Student: The target is a DUF3291 domain-containing protein from an unclassified Sphingomonas. Its sequence is: MTASFVLSVTRFRVRSLRFLPFFMIHAQRSLVQIRRAEGYLGGALRHDRDHAYWTASVWRNEAALLAYVTSGAHRSAMPKMTEWGDEASTVRWDQDSAALPSWPEAIERMRRDGRAMPLRHPGSAHAALAFADSEPAQMARI

The starting design, a 74-residue minibinder, is: SVKLSKKGKYYYKKLKKAVEKYKKENSNETLINVVKYMQRLADFVDDVQEMLELLSEIMGDEDKARELMAYDFI

Predicted starting complex, target first:
């Protein structure tokens, strides 16, 4: 039995485009944080044409992931995300390799196993993760 | 057991009450309040495992505590 890596995928969408610039500032600060995080092994970003923002990241272990999400800029952004978003979800799983998922796999796992984050102003698709398919507008490695 | 400062004990108590209210109401707003006090308590806990222990104790369920701590927007 080899040690497992932890994969984390998030999806977030602002409830109004007026919040998008502010969201992107906080997302950028979280990216600065993640690149320096102990146990971070790699990640990728995807912005969809419907303005959903996806991240995928791979971690040496669960403790590394939990330390990242609960500290620094990421932690400071959380209250704003609950106010600005109308859809937000996360999914994570263990795997034998540090390979990032393809975006089709990440999206499938989100639909199948994802969990909705609490939001102050959830949209109608939020709780059931009934988000529509959307074409990517931009993809990048972190 | 995890040793908490005076401010840490205050937020532990607040978090415990927030969880009790969430268990009764099972509402989106009460869950957001749980997340709020979890984050505030985290300022007074030096270690992720200690934080997980405290949250597990308060929630009565380690799996739910792990799930809540792993929630991520970005």
């Amino acid at each position: 039995m080899t040690a497992s890596f932890v994969l984390s995928v998030t999806r977030f969408r602002v409830r109004s485009l007026r919040f998008l610039p502010f969201f992107m500032i906080h997302a950028q600060r979280s990216l600065v944080q993640i690149r320096r995080a102990e146990g971070y092994l790699g990640g990728a970003l995807r912005h969809d044409r419907d303005h959903a923002y996806w991240t995928a990241s791979v971690w040496r272990n669960e403790a590394a992931l939990l330390a990242y999400v609960t500290s620094g800029a990421h932690r400071s952004a959380m209250p704003k995300m609950t106010e600005w978003g109308d859809e937000a979800s996360t999914v994570r799983w263990d795997q034998d390799s540090a390979a990032l998922p393809s975006w089709p796999e990440a999206i499938e796992r989100m639909r199948r196993d994802g969990r909705a984050m609490p939001l102050r102003h959830p949209g109608s698709a939020h709780a059931a993760l009934a988000f529509a398919d959307s074409e990517p507008a931009q993809m990048a490695r972190i | 057991s995890v040793k908490l400062s005076k401010k840490g004990k205050y937020y532990y108590k607040k978090l415990k009450k927030a969880v009790e209210k969430y268990k009764k109401e099972n509402s989106n707003e009460t869950l957001i309040n749980v997340v709020k006090y979890m984050q505030r308590l985290a300022d007074f806990v030096d270690d992720v495992q200690e934080m997980l222990e405290l949250l597990s104790e308060i929630m009565g369920d380690e799996d739910k505590a792990r799930e809540l701590m792993a929630y991520d927007f970005i």

What is the site like?

Tutor: It spans helices, strands and a loop, mixing hydrophobic side chains with several arginines. Every structure and binding outcome here is computed, and none is measured. Each variant makes substitutions in the running best binder, and they carry forward only if predicted binding improves.

Student: What do Q39R and R66D do to affinity for the target?

Tutor: They reduce predicted affinity. The positions lie in binder helices 2 and 4, but neither the start nor this variant can be placed reliably on the target, so contacts offer no explanation.

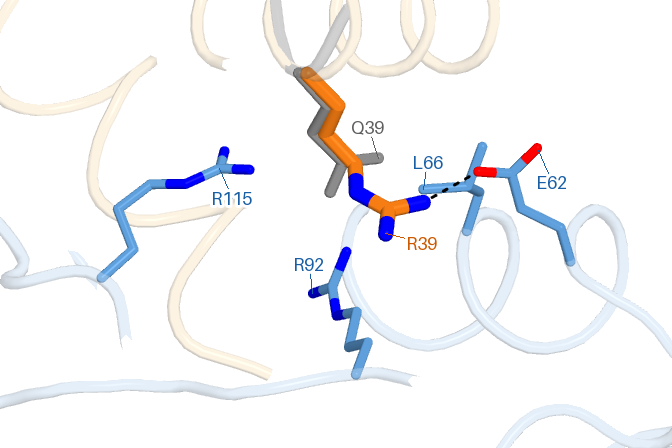
Q39R near target Glu62, Leu66, Arg92 and Arg115, with the old binder laid onto the new pose, the old side chain gray, the new orange and target residues blue. Here and below, any dashes link polar atoms that lie close in one sampled model; the text goes by what most predictions agree on, which may be fewer bonds.

Student: What happens to binding if we go with L31F, I32M and I74N?

Tutor: It is predicted to weaken. Two hydrophobic residues in binder helix 2 change shape and the last residue turns polar, but the placement remains uncertain, as does the cause.

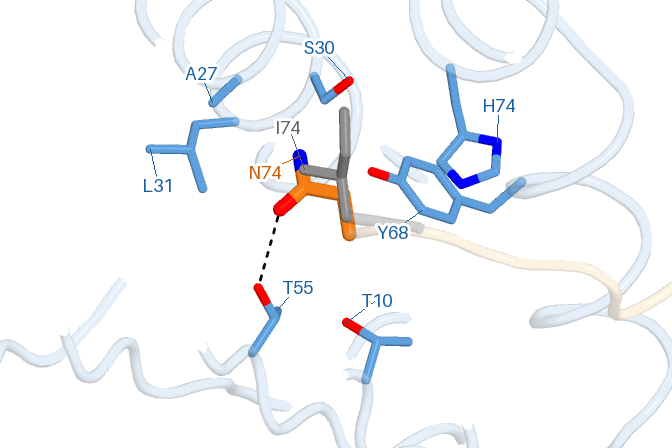
I74N with target Thr10, Ala27, Ser30 and His74.

Student: True or false: compared with the running best, Q39N with I74F changes binding very little.

Tutor: False; predicted binding improves, and both carry forward. The binder now has a credible pose, with its Asn39 against target Arg75. Its Phe74 nestles among target Phe23, His26, Ala27, Ser30, His74, Ala77 and Met81, and its backbone hydrogen-bonds to that histidine. An aromatic ring plausibly fills this pocket well, though neither substitution is tested alone.

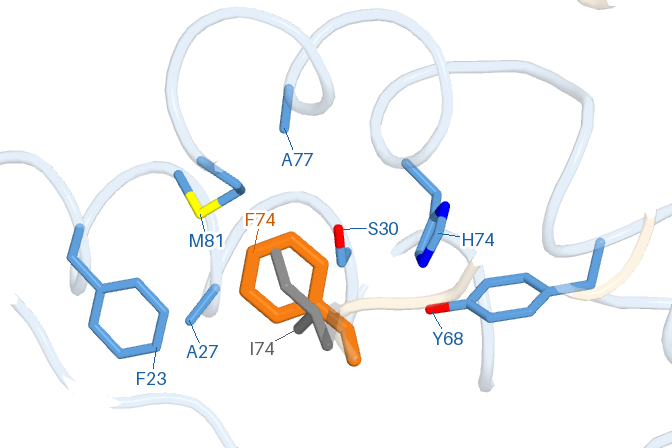
I74F among target Phe23, Ala27, Ser30, His74, Ala77 and Met81.

Student: What does A70S do to affinity?

Tutor: It raises predicted affinity and is kept. In binder helix 4, alanine simply rests against target Arg92. Serine preserves that contact and adds a hydrogen bond to the arginine, the likely source of the gain.

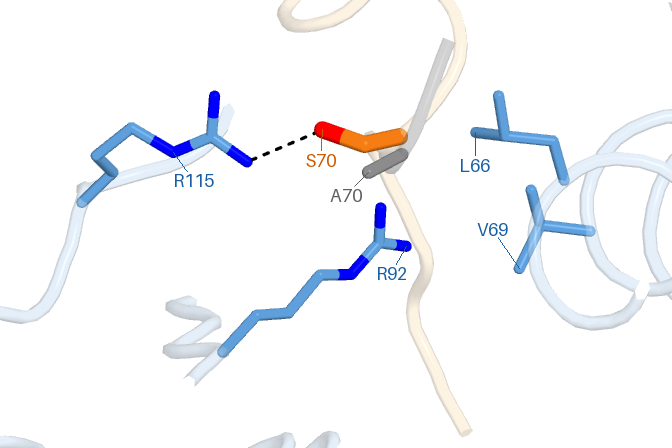
A70S beside target Leu66, Val69, Arg92 and Arg115.

Student: What happens if we go with D43E and F73Y?

Tutor: Modelled binding improves, making this the running best. Binder Glu43 retains the salt bridge to target Arg75, and its longer chain also lies against it. In the binder's tail, Phe73 already contacts target Phe12, Met78, Met81, Thr82, Ala88 and Met117. Tyrosine adds target Pro118 and Leu119, and trades a backbone hydrogen bond to target His74 for a bond to the backbone of Pro118. Either substitution could contribute.

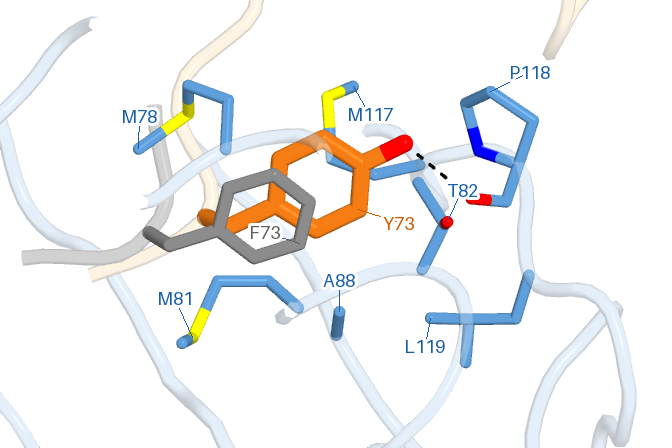
F73Y among target Met78, Met81, Met117, Pro118 and Leu119.

Student: True or false: E29N, V48I and Y73H together change binding very little.

Tutor: False; predicted binding deteriorates sharply, and the pose becomes unreliable. In the running best, binder Glu29 only grazes target Arg120, while Val48 in binder helix 3 meets target Leu66 and Ala67. The smaller, more polar histidine may fill the tyrosine's pocket poorly, but the three effects cannot be separated.

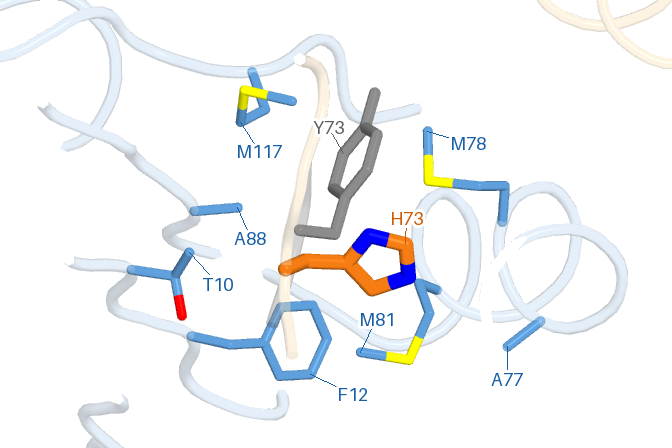
Y73H with target Phe12, Met78, Met81 and Met117.

Student: What do N39A and R66L do to affinity?

Tutor: They greatly reduce it in the prediction. Binder Asn39's contact with target Arg75 goes, as does binder Arg66's salt bridge to target Glu62. The pose shifts, leaving the new leucine against target Thr82, Pro118 and Arg120. The charge pair may help orient the binder.

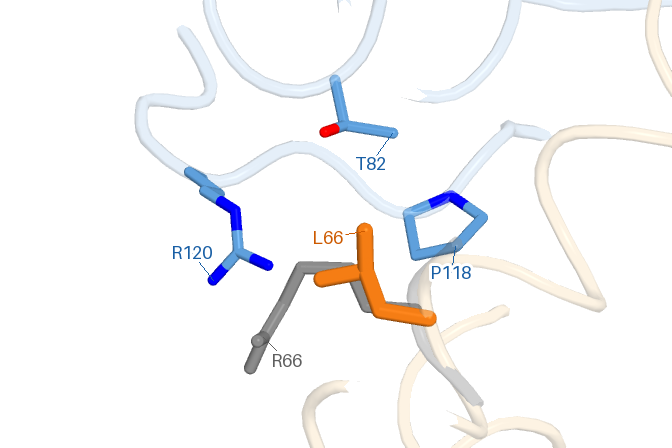
R66L near target Thr82, Pro118 and Arg120, with the old binder laid onto the new pose.

Student: What happens to binding with A42M and R66H?

Tutor: It is expected to weaken. Binder position 42 makes only glancing contact before and after. Histidine, shorter than arginine and mostly neutral, loses the bridge to target Glu62 and sits by target Thr82, Pro118, Leu119 and Arg120 in a different pose. That again suggests an orienting role for binder Arg66.

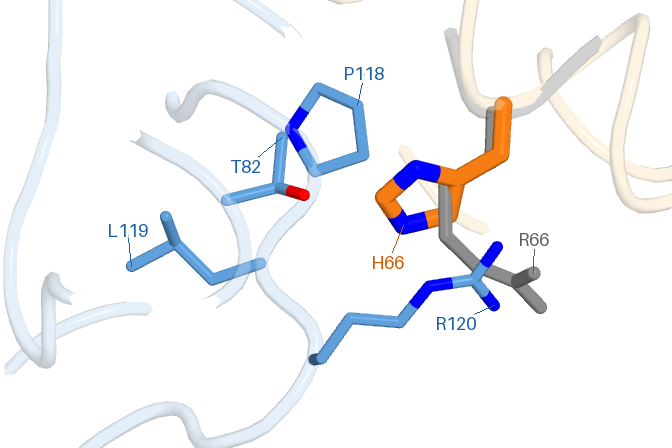
R66H near target Thr82, Pro118, Leu119 and Arg120, with the old binder laid onto the new pose.

Student: True or false: M69V, Y71Q and F74Q leave binding much as it is.

Tutor: False; computed binding is far weaker. Binder residue 69 switches from target Thr70 to Leu66, and binder residue 71 loses target Arg115. Binder Gln74 makes a backbone hydrogen bond to target His74 but has none of the ring's packing. Losing that hydrophobic filling is a likely cost, though it is not isolated.

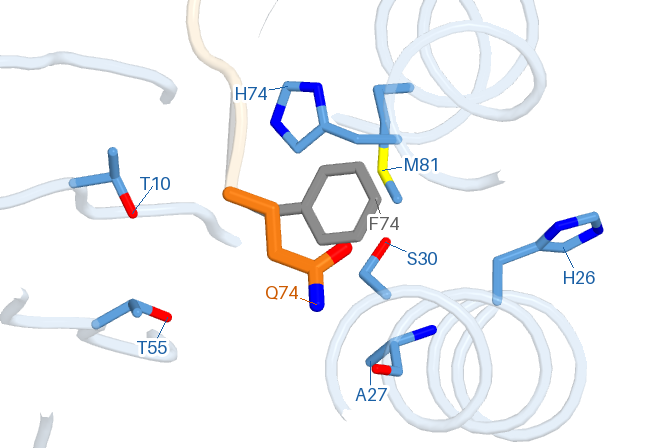
F74Q with target His26, Ala27, Ser30, His74 and Met81.

Student: How do A42L, E67D and Y71M affect affinity?

Tutor: They raise predicted affinity, and all three stay. Binder Leu42 reaches target Thr70 and Arg75, which alanine hardly brushes, so it may fill a gap. Binder Asp67 has a backbone hydrogen bond to target Arg115 in place of glutamate's salt bridge. Binder Met71 keeps target Met117 and Pro118 but gives up Arg115. The credit belongs to the set.

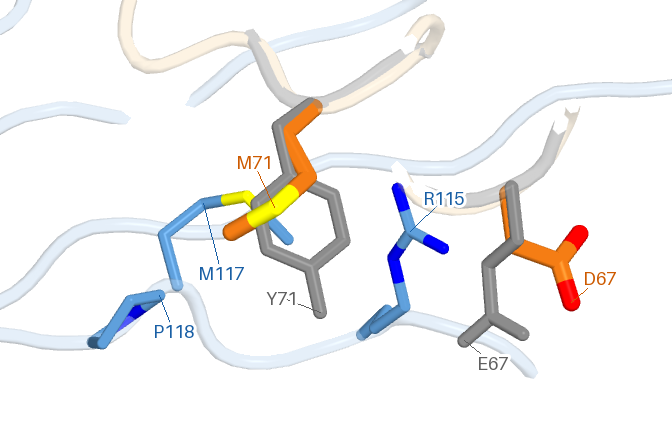
Y71M and E67D beside target Arg115, Met117 and Pro118.

Student: What happens if we go with I32V and D67S?

Tutor: Predicted binding gets much weaker. Binder Val32 touches target Thr82, Pro118, Leu119 and Arg120 just as isoleucine does, and binder Ser67 even adds a hydrogen bond to target Arg115. The contacts don't explain the drop; lost hydrophobic bulk or negative charge might.

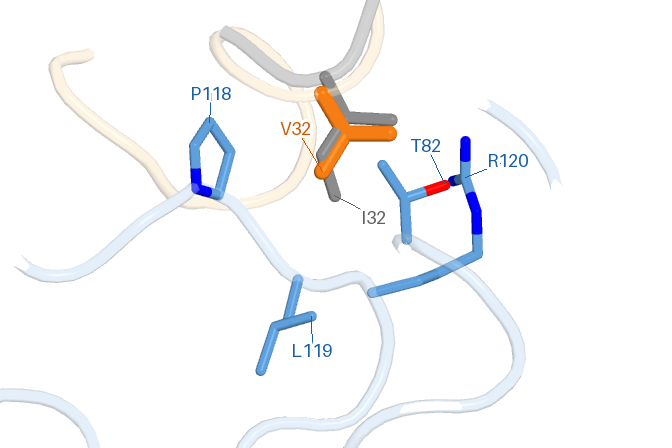
I32V against target Thr82, Pro118, Leu119 and Arg120.

Student: True or false: S70T with Y73F makes little difference.

Tutor: False; modelled binding deteriorates badly. Binder Thr70 still hydrogen-bonds to target Arg92 and Arg115, though its branched side chain suits a helix less well. Without the hydroxyl, binder Phe73 loses the bond to target Pro118 and the contacts with Thr82, Pro118 and Leu119, while regaining the backbone bond to target His74. Both substitutions may hurt.

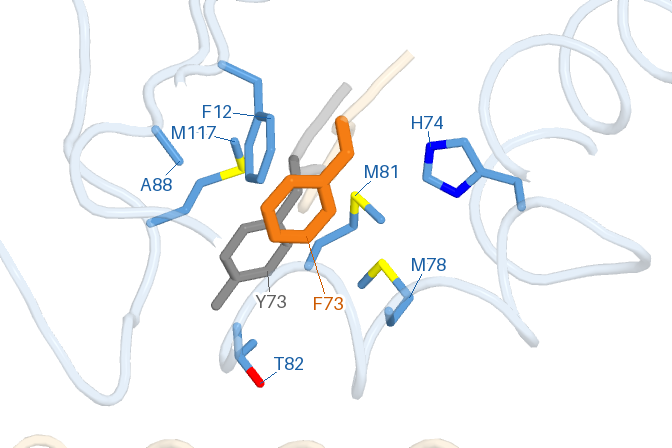
Y73F among target Phe12, His74, Met78, Met81 and Met117.

Student: What do I32S and Y73F do to affinity?

Tutor: They reduce predicted affinity steeply. Of isoleucine's target partners, binder Ser32 keeps only Arg120, and binder Phe73 again lacks tyrosine's reach. Both positions let go of target Thr82, Pro118 and Leu119, which suggests that covering this patch matters.

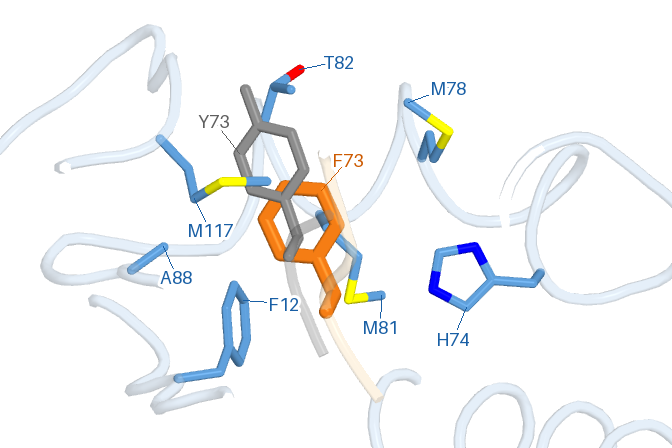
Y73F with target Met78, Met81, Thr82 and Ala88.

Student: What happens to binding with N39D and D67E?

Tutor: Nothing really; the prediction is roughly unchanged, so the running best stands. Binder residue 39 moves from target Arg75 to Pro79, while binder Glu67 keeps both the negative charge and the backbone hydrogen bond to target Arg115.

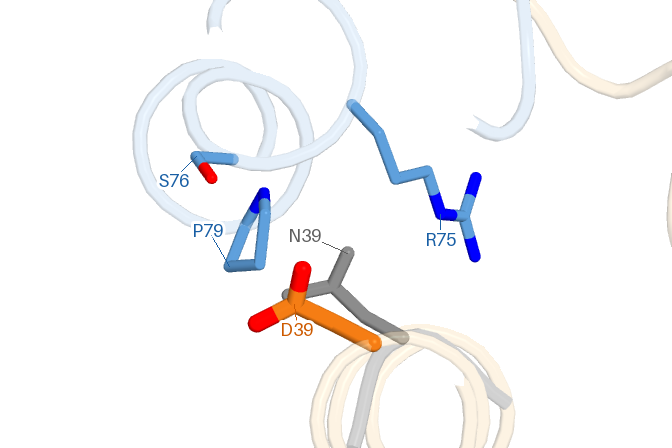
N39D near target Arg75, Ser76 and Pro79.

Student: True or false: S70E and Y73L change binding very little.

Tutor: False; predicted binding falls a long way, with no dependable placement left. Glutamate might seem suited to target Arg92 and Arg115, but it may be too large for serine's spot. Leucine offers neither tyrosine's ring nor its hydroxyl. Either could be responsible.

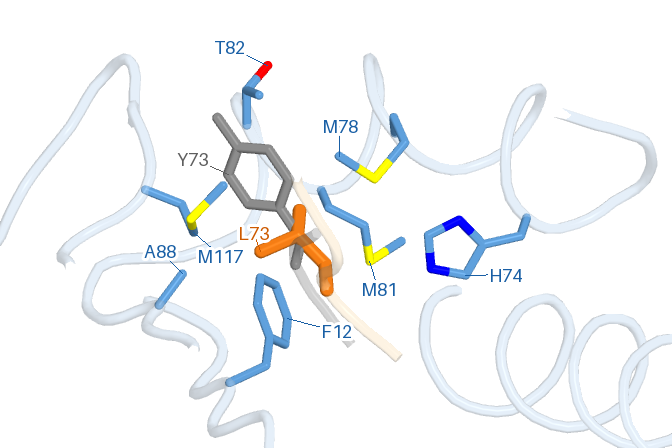
Y73L with target Phe12, Met78, Met81 and Met117.

Student: What do L31M and S70A do to affinity?

Tutor: They raise computed affinity, and both carry forward. Binder Met31 lies against target Pro118, as leucine does. Binder Ala70 gives up serine's hydrogen bonds but rests on target Arg92, which now forms a salt bridge with binder Asp67. Serine's earlier benefit comes with glutamate at binder position 67, so its value may depend on its neighbours, or methionine may supply this gain.

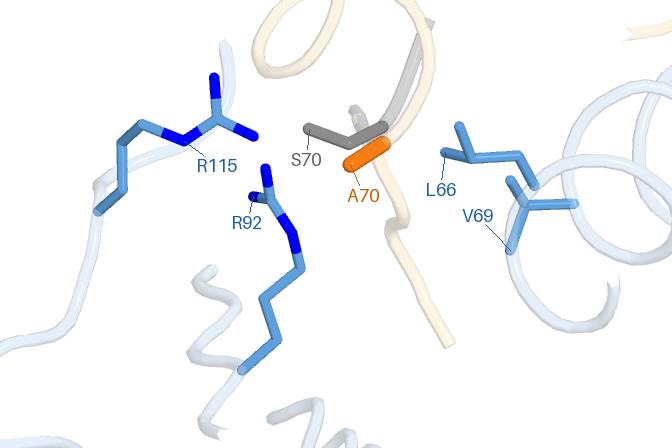
S70A beside target Leu66, Val69, Arg92 and Arg115.

Student: What happens if we go with N39D and Y73F?

Tutor: Binding is predicted to weaken. Binder Asp39 gains a salt bridge to target Arg75, but binder Phe73 loses target Thr82, Pro118 and Leu119. Since N39D is tolerated alongside D67E, the missing hydroxyl is the likelier cause.

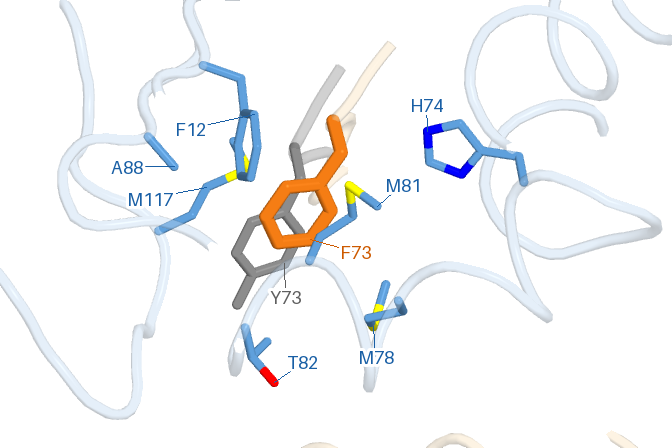
Y73F among target Phe12, His74, Thr82 and Met117.

Student: True or false: M59L, A70S and D72S change binding very little.

Tutor: True, as predicted, so none is kept. Position 59 in binder helix 3 has no lasting target contact either way. Binder Ser70 regains hydrogen bonds to target Arg92 and Arg115. Binder Ser72 keeps aspartate's bond to target His74 but loses its packing against Thr10, Val69 and His74. Gains and losses may cancel.

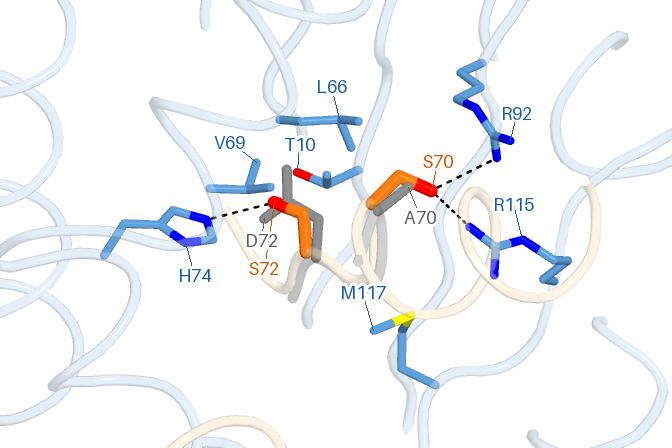
D72S and A70S with target Thr10, Val69, His74, Arg92 and Arg115.

Student: What do R66Y and M71H do to affinity?

Tutor: They greatly reduce predicted affinity, and the binder has no trustworthy pose. Tyrosine cannot replace arginine's salt bridge to target Glu62, and histidine may suit target Met117 and Pro118 less well than methionine does. Their separate costs are unknown.

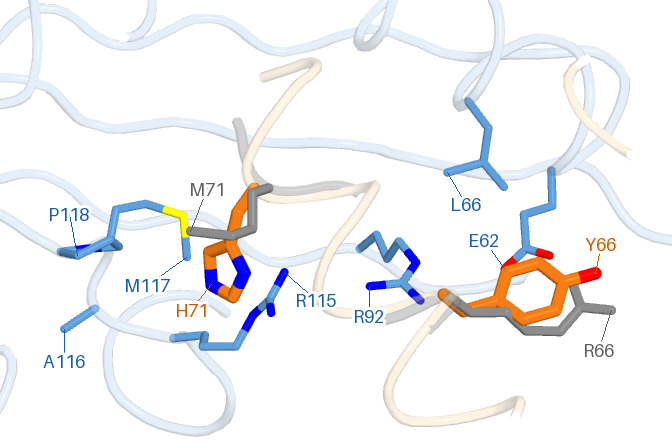
M71H and R66Y near target Glu62, Met117 and Pro118, with the variant laid onto the earlier design's pose.

Student: Which design is best overall?

Tutor: The variant that adds L31M and S70A. It has a confidently modelled interface and is predicted to bind far better than the start, from which it differs by L31M, Q39N, A42L, D43E, E67D, Y71M, F73Y and I74F. Its sequence is: SVKLSKKGKYYYKKLKKAVEKYKKENSNETMINVVKYMNRLLEFVDDVQEMLELLSEIMGDEDKARDLMAMDYF

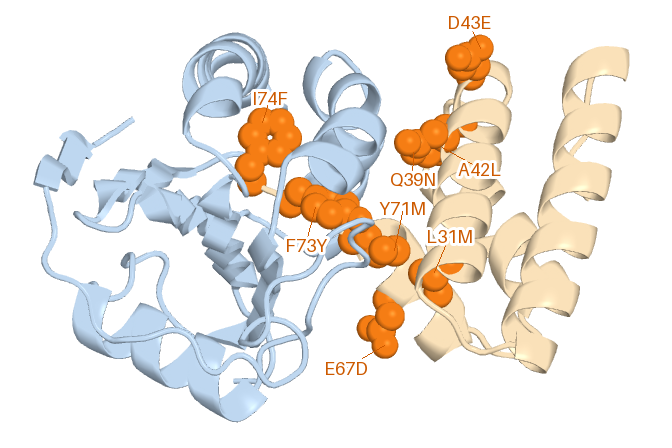
The final complex, with the target pale blue, the binder pale orange and side chains that differ from the start as orange spheres.

Student: So what does this target want from a binder?

Tutor: The predictions favor an aromatic pair in the binder's tail. Phe74 fills the pocket between target helices, and Tyr73 lies in a methionine-rich pocket while hydrogen-bonding to the backbone of target Pro118. They also favor hydrophobic cover for that proline, from binder Met31, Ile32 and Met71. Binder Leu42, Val48 and Met69 cover another patch around target Leu66, Ala67 and Thr70.

Complementary charges surround this packing: binder Arg66 pairs with target Glu62, binder Asp67 with target Arg92, and binder Glu29 with target Arg120. Binder position 70 does best small, as alanine or serine.

In the binder, the predictions argue against replacing Tyr73, even with phenylalanine, making position 74 polar, shrinking Ile32, or removing the positive charge at 66. Each of those changes comes bundled with other substitutions, so these warnings are inferences, best supported at 73 and 66, where the pattern recurs most.